Q: The target is the ferrous iron transporter FeoA-like domain-containing protein from Sutterellaceae: MIMKKTMSRIHPLTESDLMTNVTVVRMKLDVSEQEKLSQLGLHQGGTIRVLQRALNEPLLLAIGDARIGVNYETAQKIFVY

The starting antibody Fv, with heavy (HC) and light (LC) chains each numbered sequentially, is: VH: QVQLQESGPGLVKPSETLSLTCTVSGFSVSDDYWHWVRQAPGKGLEWLGVIFLKGDIFYNTPFTSRLTISVDTSKNQFSLKLSSVTAADTAVYYCARHGSYALAHWGQGTLVTVSS VL: EIVLTQSPDFQSVTPKEKVTITCRASQSVLNLLHWYQQKPDQSPKLLIKHASTLQSGIPSRFSGSGSGTDFTLTINSLEAEDAATYYCQQSYVLPFTFGQGTKLEIK

Modelled complex:
Amino acid sequence: MIMKKTMSRIHPLTESDLMTNVTVVRMKLDVSEQEKLSQLGLHQGGTIRVLQRALNEPLLLAIGDARIGVNYETAQKIFVY
Amino acid sequence: QVQLQESGPGLVKPSETLSLTCTVSGFSVSDDYWHWVRQAPGKGLEWLGVIFLKGDIFYNTPFTSRLTISVDTSKNQFSLKLSSVTAADTAVYYCARHGSYALAHWGQGTLVTVSS
Amino acid sequence: EIVLTQSPDFQSVTPKEKVTITCRASQSVLNLLHWYQQKPDQSPKLLIKHASTLQSGIPSRFSGSGSGTDFTLTINSLEAEDAATYYCQQSYVLPFTFGQGTKLEIK
Repeated sequence: MIMKKTMSRIHPLTESDLMTNVTVVRMKLDVSEQEKLSQLGLHQGGTIRVLQRALNEPLLLAIGDARIGVNYETAQKIFVY
Repeated sequence: QVQLQESGPGLVKPSETLSLTCTVSGFSVSDDYWHWVRQAPGKGLEWLGVIFLKGDIFYNTPFTSRLTISVDTSKNQFSLKLSSVTAADTAVYYCARHGSYALAHWGQGTLVTVSS
Repeated sequence: EIVLTQSPDFQSVTPKEKVTITCRASQSVLNLLHWYQQKPDQSPKLLIKHASTLQSGIPSRFSGSGSGTDFTLTINSLEAEDAATYYCQQSYVLPFTFGQGTKLEIK
């Protein structure tokens, strides 16, 4: 379990430290998009980590035991602290 | 206080497998991300890969076919195996603990020489 | 991968002078750029994290600045014990990468 968190400000998920727990504040996405992500375990108030980021590629997220890919453009609209 | 210590053979023959273990004290190996970094003599630092338990394992691109990083929670250790070594793999190998955002704790390093 | 290019490769400096070392990233790494000091036959030591945050136990003569692609490590009033090789490292994307190093010697 990764317990460490630096001083936090609300920021887009694409700017998070790798391998560091962050908490979802809001998603500036359509309701249908948010529901699809919620079915994968990504929702407001949830704790997630960015495991891998590569230019022009989806971000790899850890959500509990689950690992999901989220397009960079979508991740820019997910705000965490 | 967290301490990391690399161990393993200092000499490996070409084409064989380099195998190293990092013993962690003062902290549980289950509770963080653990890295391997190497440095060829007179050269810079090269990141090899990272592991969190058995689930999150990432290798630097040149090493994806030859490198295995693993964790032994019962011994509080993590390990590196690099197969099919050549002289280019001669280096000091460091284990390191991921802090919140940087590599804050390093082992002392161990020199591994690949030679006939 | 993100290439980090340091300048200069080597610098010989008189004690008590100010030293500036630069690191340029091939693309933005935000502030996810860190500085390490490595003395001969020793492991690297973290000096600066997140571009400008001084690691605990590091003397205040060390400071860092920059964001995006251009970063600077500064040593105000160099001491003899600061002779070392200095590396920048980015943690914005995998693989983590290091600059080629800047070797600092005392005249």

A: All structures and binding effects here are computed rather than measured, so they may be mistaken.

Q: What do HC F58Y and S100I do?

A: They are predicted to weaken binding greatly. HC F58 originally rests against target M19, L51 and L60, while HC S100 makes a backbone hydrogen bond to target T20. The mutant cannot be placed reliably, so its contacts are unknown.

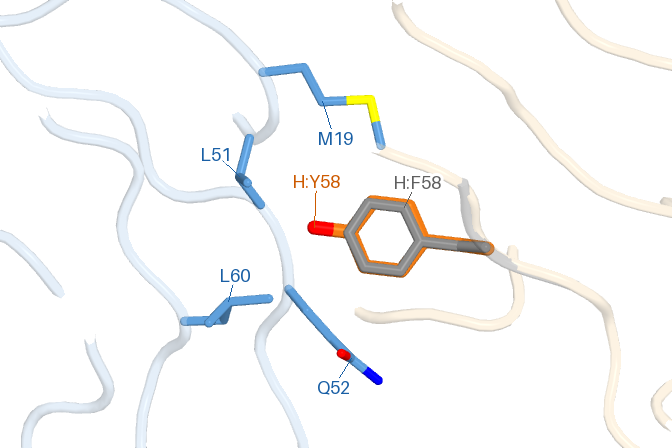
HC F58Y is overlaid on the starting pose near target M19, L51 and L60, with the old side chain gray, the new orange and target residues blue. Throughout, dashed lines are the polar contacts of just the one model drawn; the text counts only contacts that most of the models share.

Q: What about HC D31Y with F58D?

A: Predicted affinity is much lower. HC D31 only grazes target M1, whereas aspartate at HC 58 would bring charge into a hydrophobic patch. That may be costly, but no dependable pose confirms it.

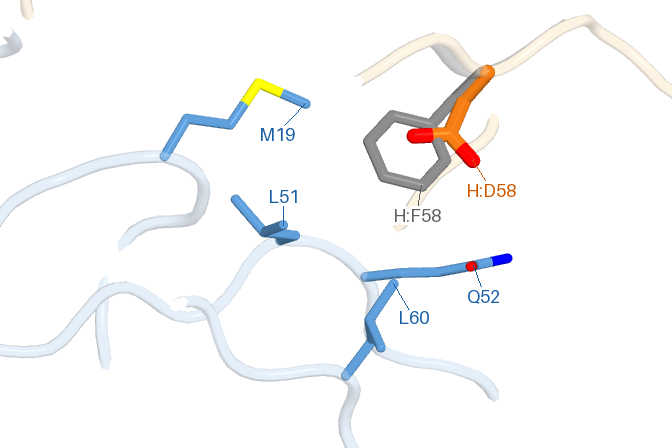
HC F58D is overlaid near target M19, L51 and L60.

Q: And HC H98Q with S100G?

A: This mutant comes out far behind in the prediction. HC H98 lightly contacts target L18 and M19, and glycine might loosen the loop that bonds to target T20, though the new arrangement is uncertain.

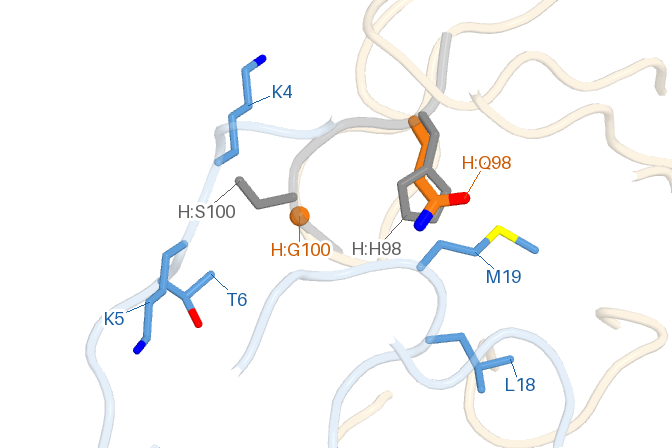
HC H98Q and S100G are overlaid near target T6, L18 and M19.

Q: How do HC Y33V and LC V93T fare?

A: They are predicted to impair binding severely, leaving no trustworthy pose. Valine cannot reproduce HC Y33's hydrogen bond to target R49 and may fall short of target M19 and L51. LC V93 lies against target R53, so either replacement could contribute.

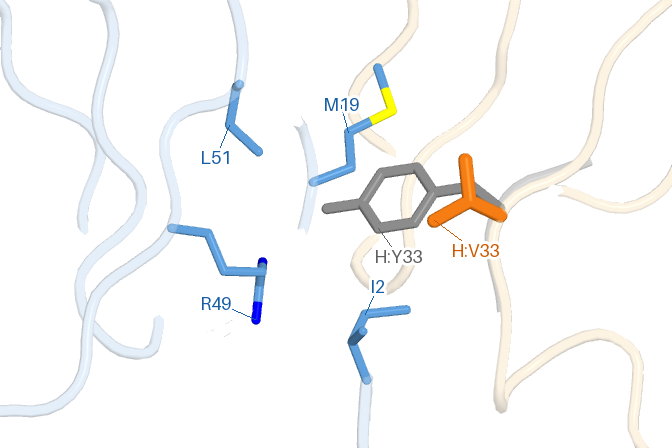
HC Y33V is overlaid near target M19, R49 and L51.

Q: What happens with HC F52Y and D56N?

A: Predicted affinity falls sharply. HC F52 has no steady contact, but HC D56 touches target L51 and forms a salt bridge with target R67. Neutral asparagine gives up that charge pairing, and its own contacts are unresolved.

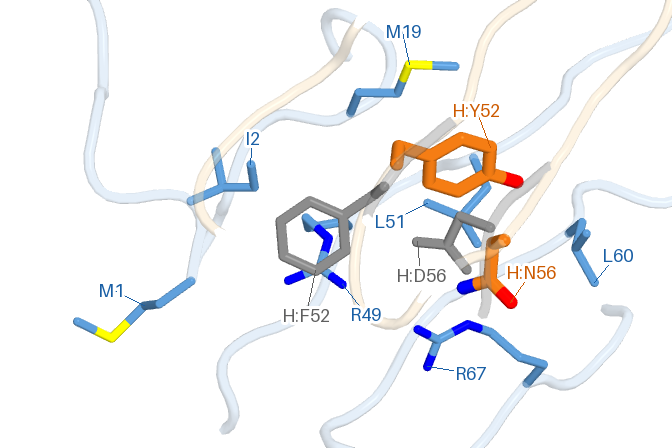
HC D56N and F52Y are overlaid near target R49, L51 and R67.

Q: And HC D56N paired with H98Q?

A: It also lands far behind the start in the prediction. Both the salt bridge to target R67 and the light contacts with target L18 and M19 are at stake, but without a reliable pose the cause stays open.

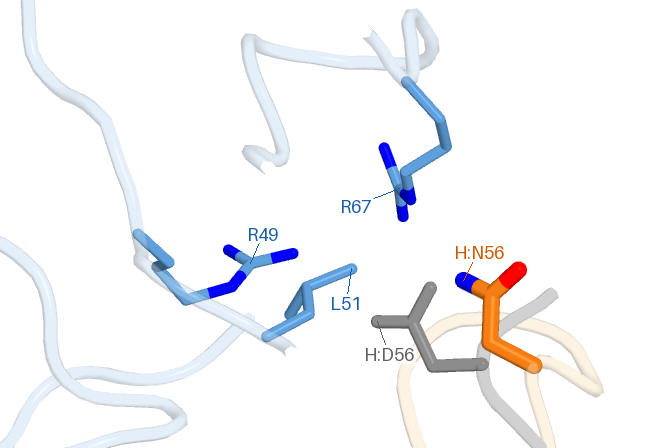
HC D56N is overlaid near target R49, L51 and R67.

Q: What of HC D56E, F58V and H98F with LC L30K?

A: Binding is predicted to weaken greatly. HC 56 keeps its charge, but HC 58 loses its ring, and lysine displaces the leucine against target E15. The mutant's placement is too uncertain to single out any replacement.

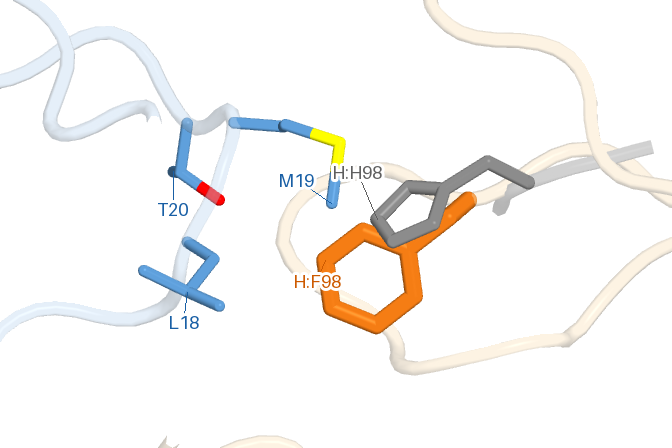
HC H98F is shown with target L18, M19 and T20.

Q: How about HC D56N with S100E?

A: Predicted affinity is far lower, so the start remains the best design so far. The pair removes a charge beside target R67 and adds one near target T20, with no credible pose to show the consequences.

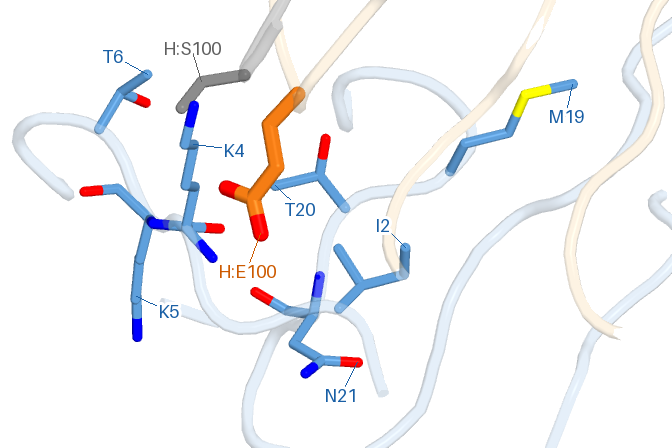
HC S100E is overlaid near target K4, K5 and T20.

Q: What do HC F52Y and A104D do?

A: They are predicted to improve binding, and both carry forward. HC Y52 now brushes target R49, while HC 104 has no steady target contact before or after. These contacts hardly explain the gain.

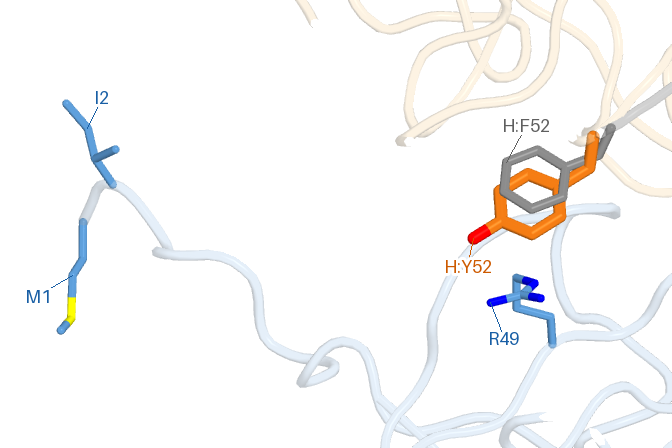
HC F52Y is shown with target M1, I2 and R49.

Q: And HC K54R with LC Q27D?

A: In the prediction, this falls far behind the best design so far. There, HC K54 forms a salt bridge with target D65 and LC Q27 skims target L55. Arginine keeps the charge, and with no settled pose the loss is unexplained.

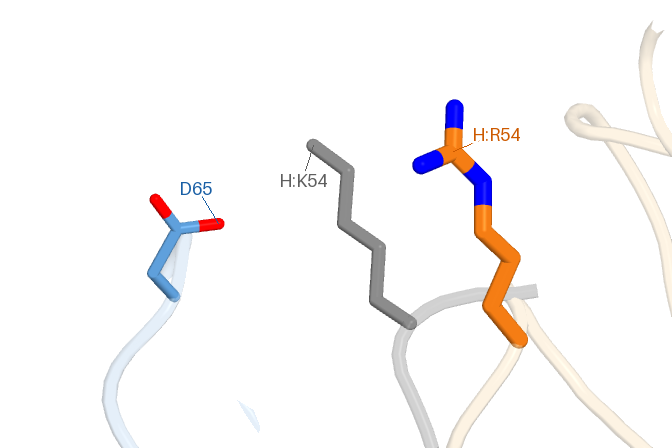
HC K54R is overlaid on the earlier pose near target D65.

Q: What about HC D56N, S100H and Y101H with LC L32R?

A: Predicted affinity is lower, despite new bonds. LC R32 adds a salt bridge to target D17 and a hydrogen bond to target E15's backbone, and HC H101 also bonds to target D17. However, HC 56 trades its salt bridge with target R67 for a hydrogen bond, HC 100 loses target T20, and HC F58 leaves target M19. Those losses may outweigh the gains.

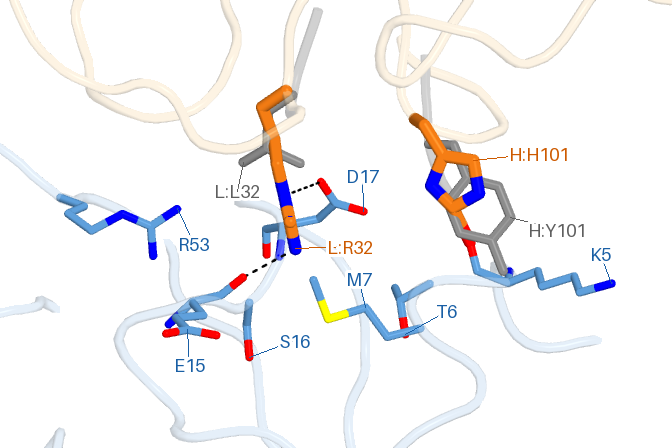
LC L32R and HC Y101H are shown with target E15 and D17.

Q: How do HC Y33I and LC L94W fare?

A: They are predicted to impair binding heavily, and no clear pose emerges. Isoleucine lacks the hydroxyl that bonds to target R49, and tryptophan may be too bulky where LC L94 meets target L18 and M19.

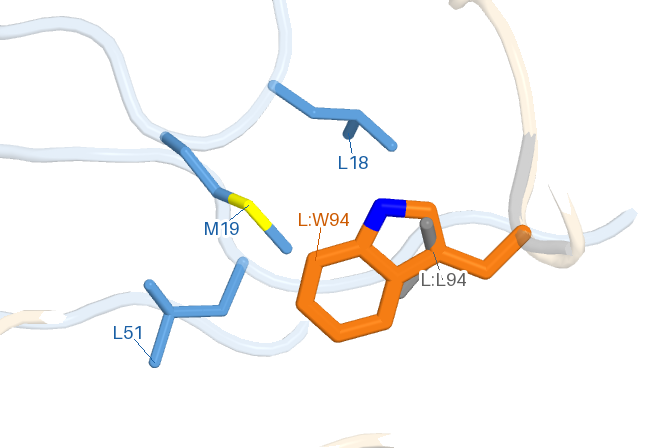
LC L94W is overlaid near target L18, M19 and L51.

Q: And HC Y33R and K54V with LC L30F and L94H?

A: Predicted affinity is much lower. Arginine would face the like-charged target R49, valine cannot pair with target D65, and histidine brings polarity beside target L18 and M19. These are inferences, since the mutant's position is unresolved.

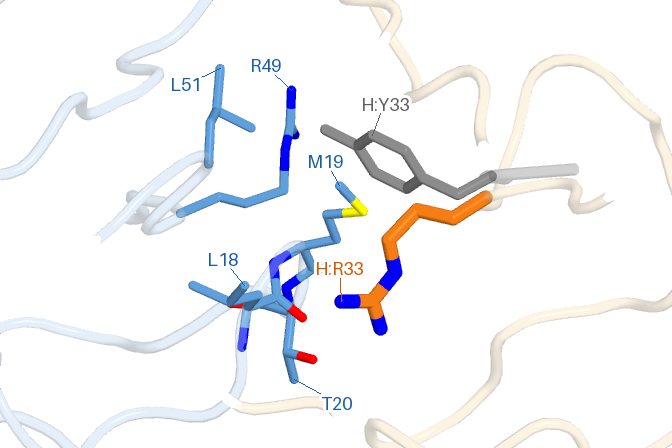
HC Y33R is overlaid near target M19, R49 and L51.

Q: What happens with HC Y52F and D56Y plus LC L32K and Y92F?

A: This mutant comes out ahead in the prediction and becomes the best design so far. HC Y56 gives up the salt bridge but lies against target L51 and L60 and hydrogen-bonds to target Q52, while HC G55 gains a backbone bond to target R67. LC K32 keeps leucine's contact with target D17, adding a salt bridge there and a bond to target E15's backbone.

Both phenylalanines preserve their predecessors' contacts, so HC Y56 and LC K32 look like the contributors, though neither is tested alone.

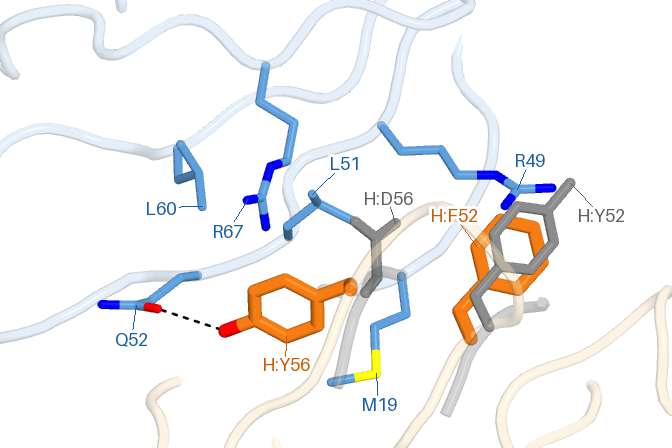
HC D56Y and Y52F are shown with target R49, L51, Q52 and L60.

Q: What about HC S100Y with LC L94D?

A: Binding is predicted to weaken greatly. HC 100, by now without steady contact, reaches target K5 as tyrosine. LC D94 bonds to target R53's backbone but abandons target L18 and M19, and HC Y56 loses its bond to target Q52. The new polar contacts may not repay the lost hydrophobic packing.

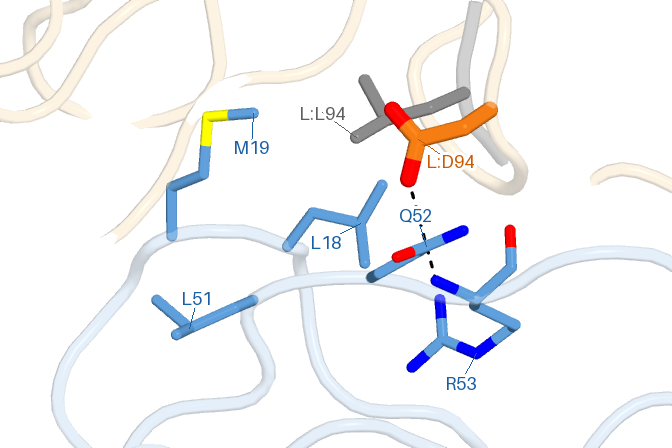
LC L94D is shown with target L18, M19, Q52 and R53.

Q: And HC S100H with LC K32I?

A: The pair comes out far behind in the prediction, without a reliable pose. Isoleucine cannot make lysine's bonds to target E15 and D17, although the histidine may also contribute.

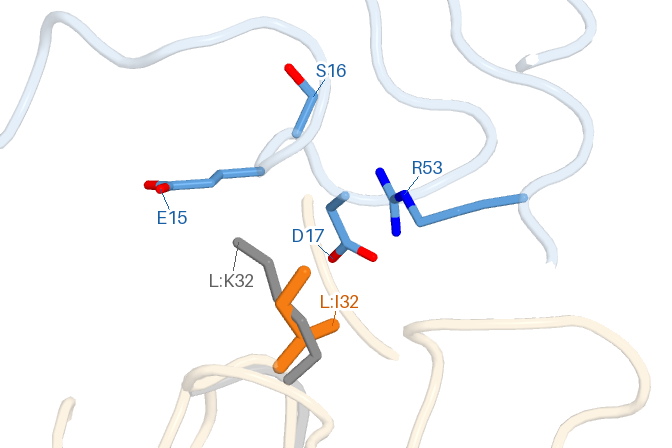
LC K32I is shown with target E15, S16 and D17.

Q: What do HC S100V and L103F do?

A: They are predicted to strengthen binding, and both are kept. Where serine has no steady contact, HC V100 nestles against target K4, K5, T6 and T20, plausibly fitting their nonpolar portions. HC Y101 and LC H50 lose some packing against target D17. HC 103 makes no steady target contact either way, but could help indirectly.

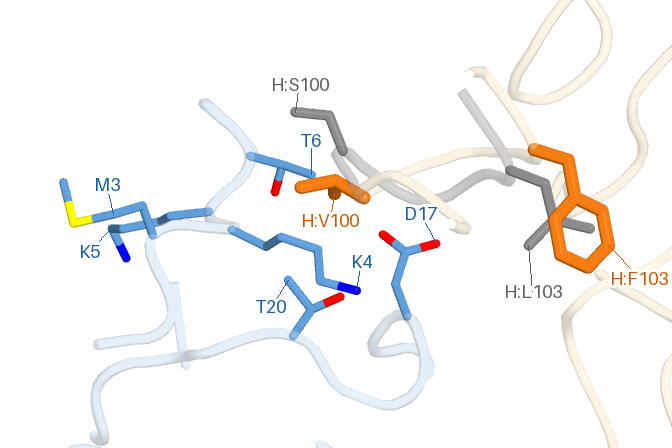
HC S100V and L103F are shown with target K4, K5, T6 and T20.

Q: Which design is best overall?

A: The one carrying HC D56Y, S100V, L103F and A104D with LC L32K and Y92F, and with HC 52 back to phenylalanine. Its predicted affinity is far higher than the start's, and its interface is confidently modelled.

Its sequence is: VH: QVQLQESGPGLVKPSETLSLTCTVSGFSVSDDYWHWVRQAPGKGLEWLGVIFLKGYIFYNTPFTSRLTISVDTSKNQFSLKLSSVTAADTAVYYCARHGVYAFDHWGQGTLVTVSS VL: EIVLTQSPDFQSVTPKEKVTITCRASQSVLNKLHWYQQKPDQSPKLLIKHASTLQSGIPSRFSGSGSGTDFTLTINSLEAEDAATYYCQQSFVLPFTFGQGTKLEIK

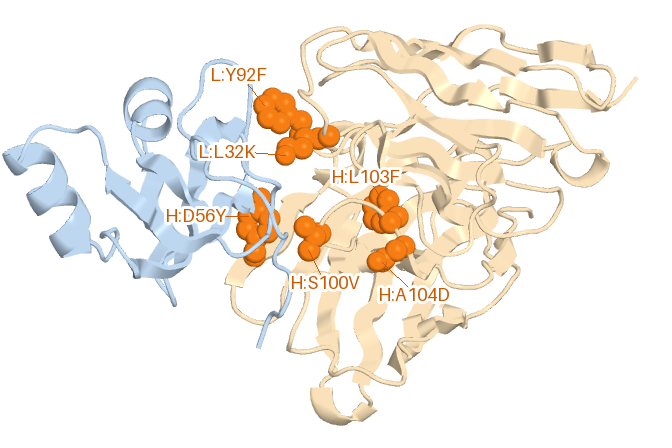
The whole complex shows the target in pale blue and the binder in pale orange, with side chains that differ from the start as orange spheres.

Q: What does this target want from a binder?

A: The predictions favor hydrophobic cover for target L18, M19 and L51, supplied by HC Y33, V50 and Y56 and LC L94 and F96, with the two tyrosines also bonding to target R49 and Q52. Around that core, they favor lysine at LC 32 beside target E15 and D17, compact nonpolar valine at HC 100, and LC F92 and V93 against target R53.

They argue against replacing HC Y33 or F58, putting charged, polar or bulky residues at LC 94, or removing LC K32's charge. Every mutant combines replacements, so these preferences remain inferences.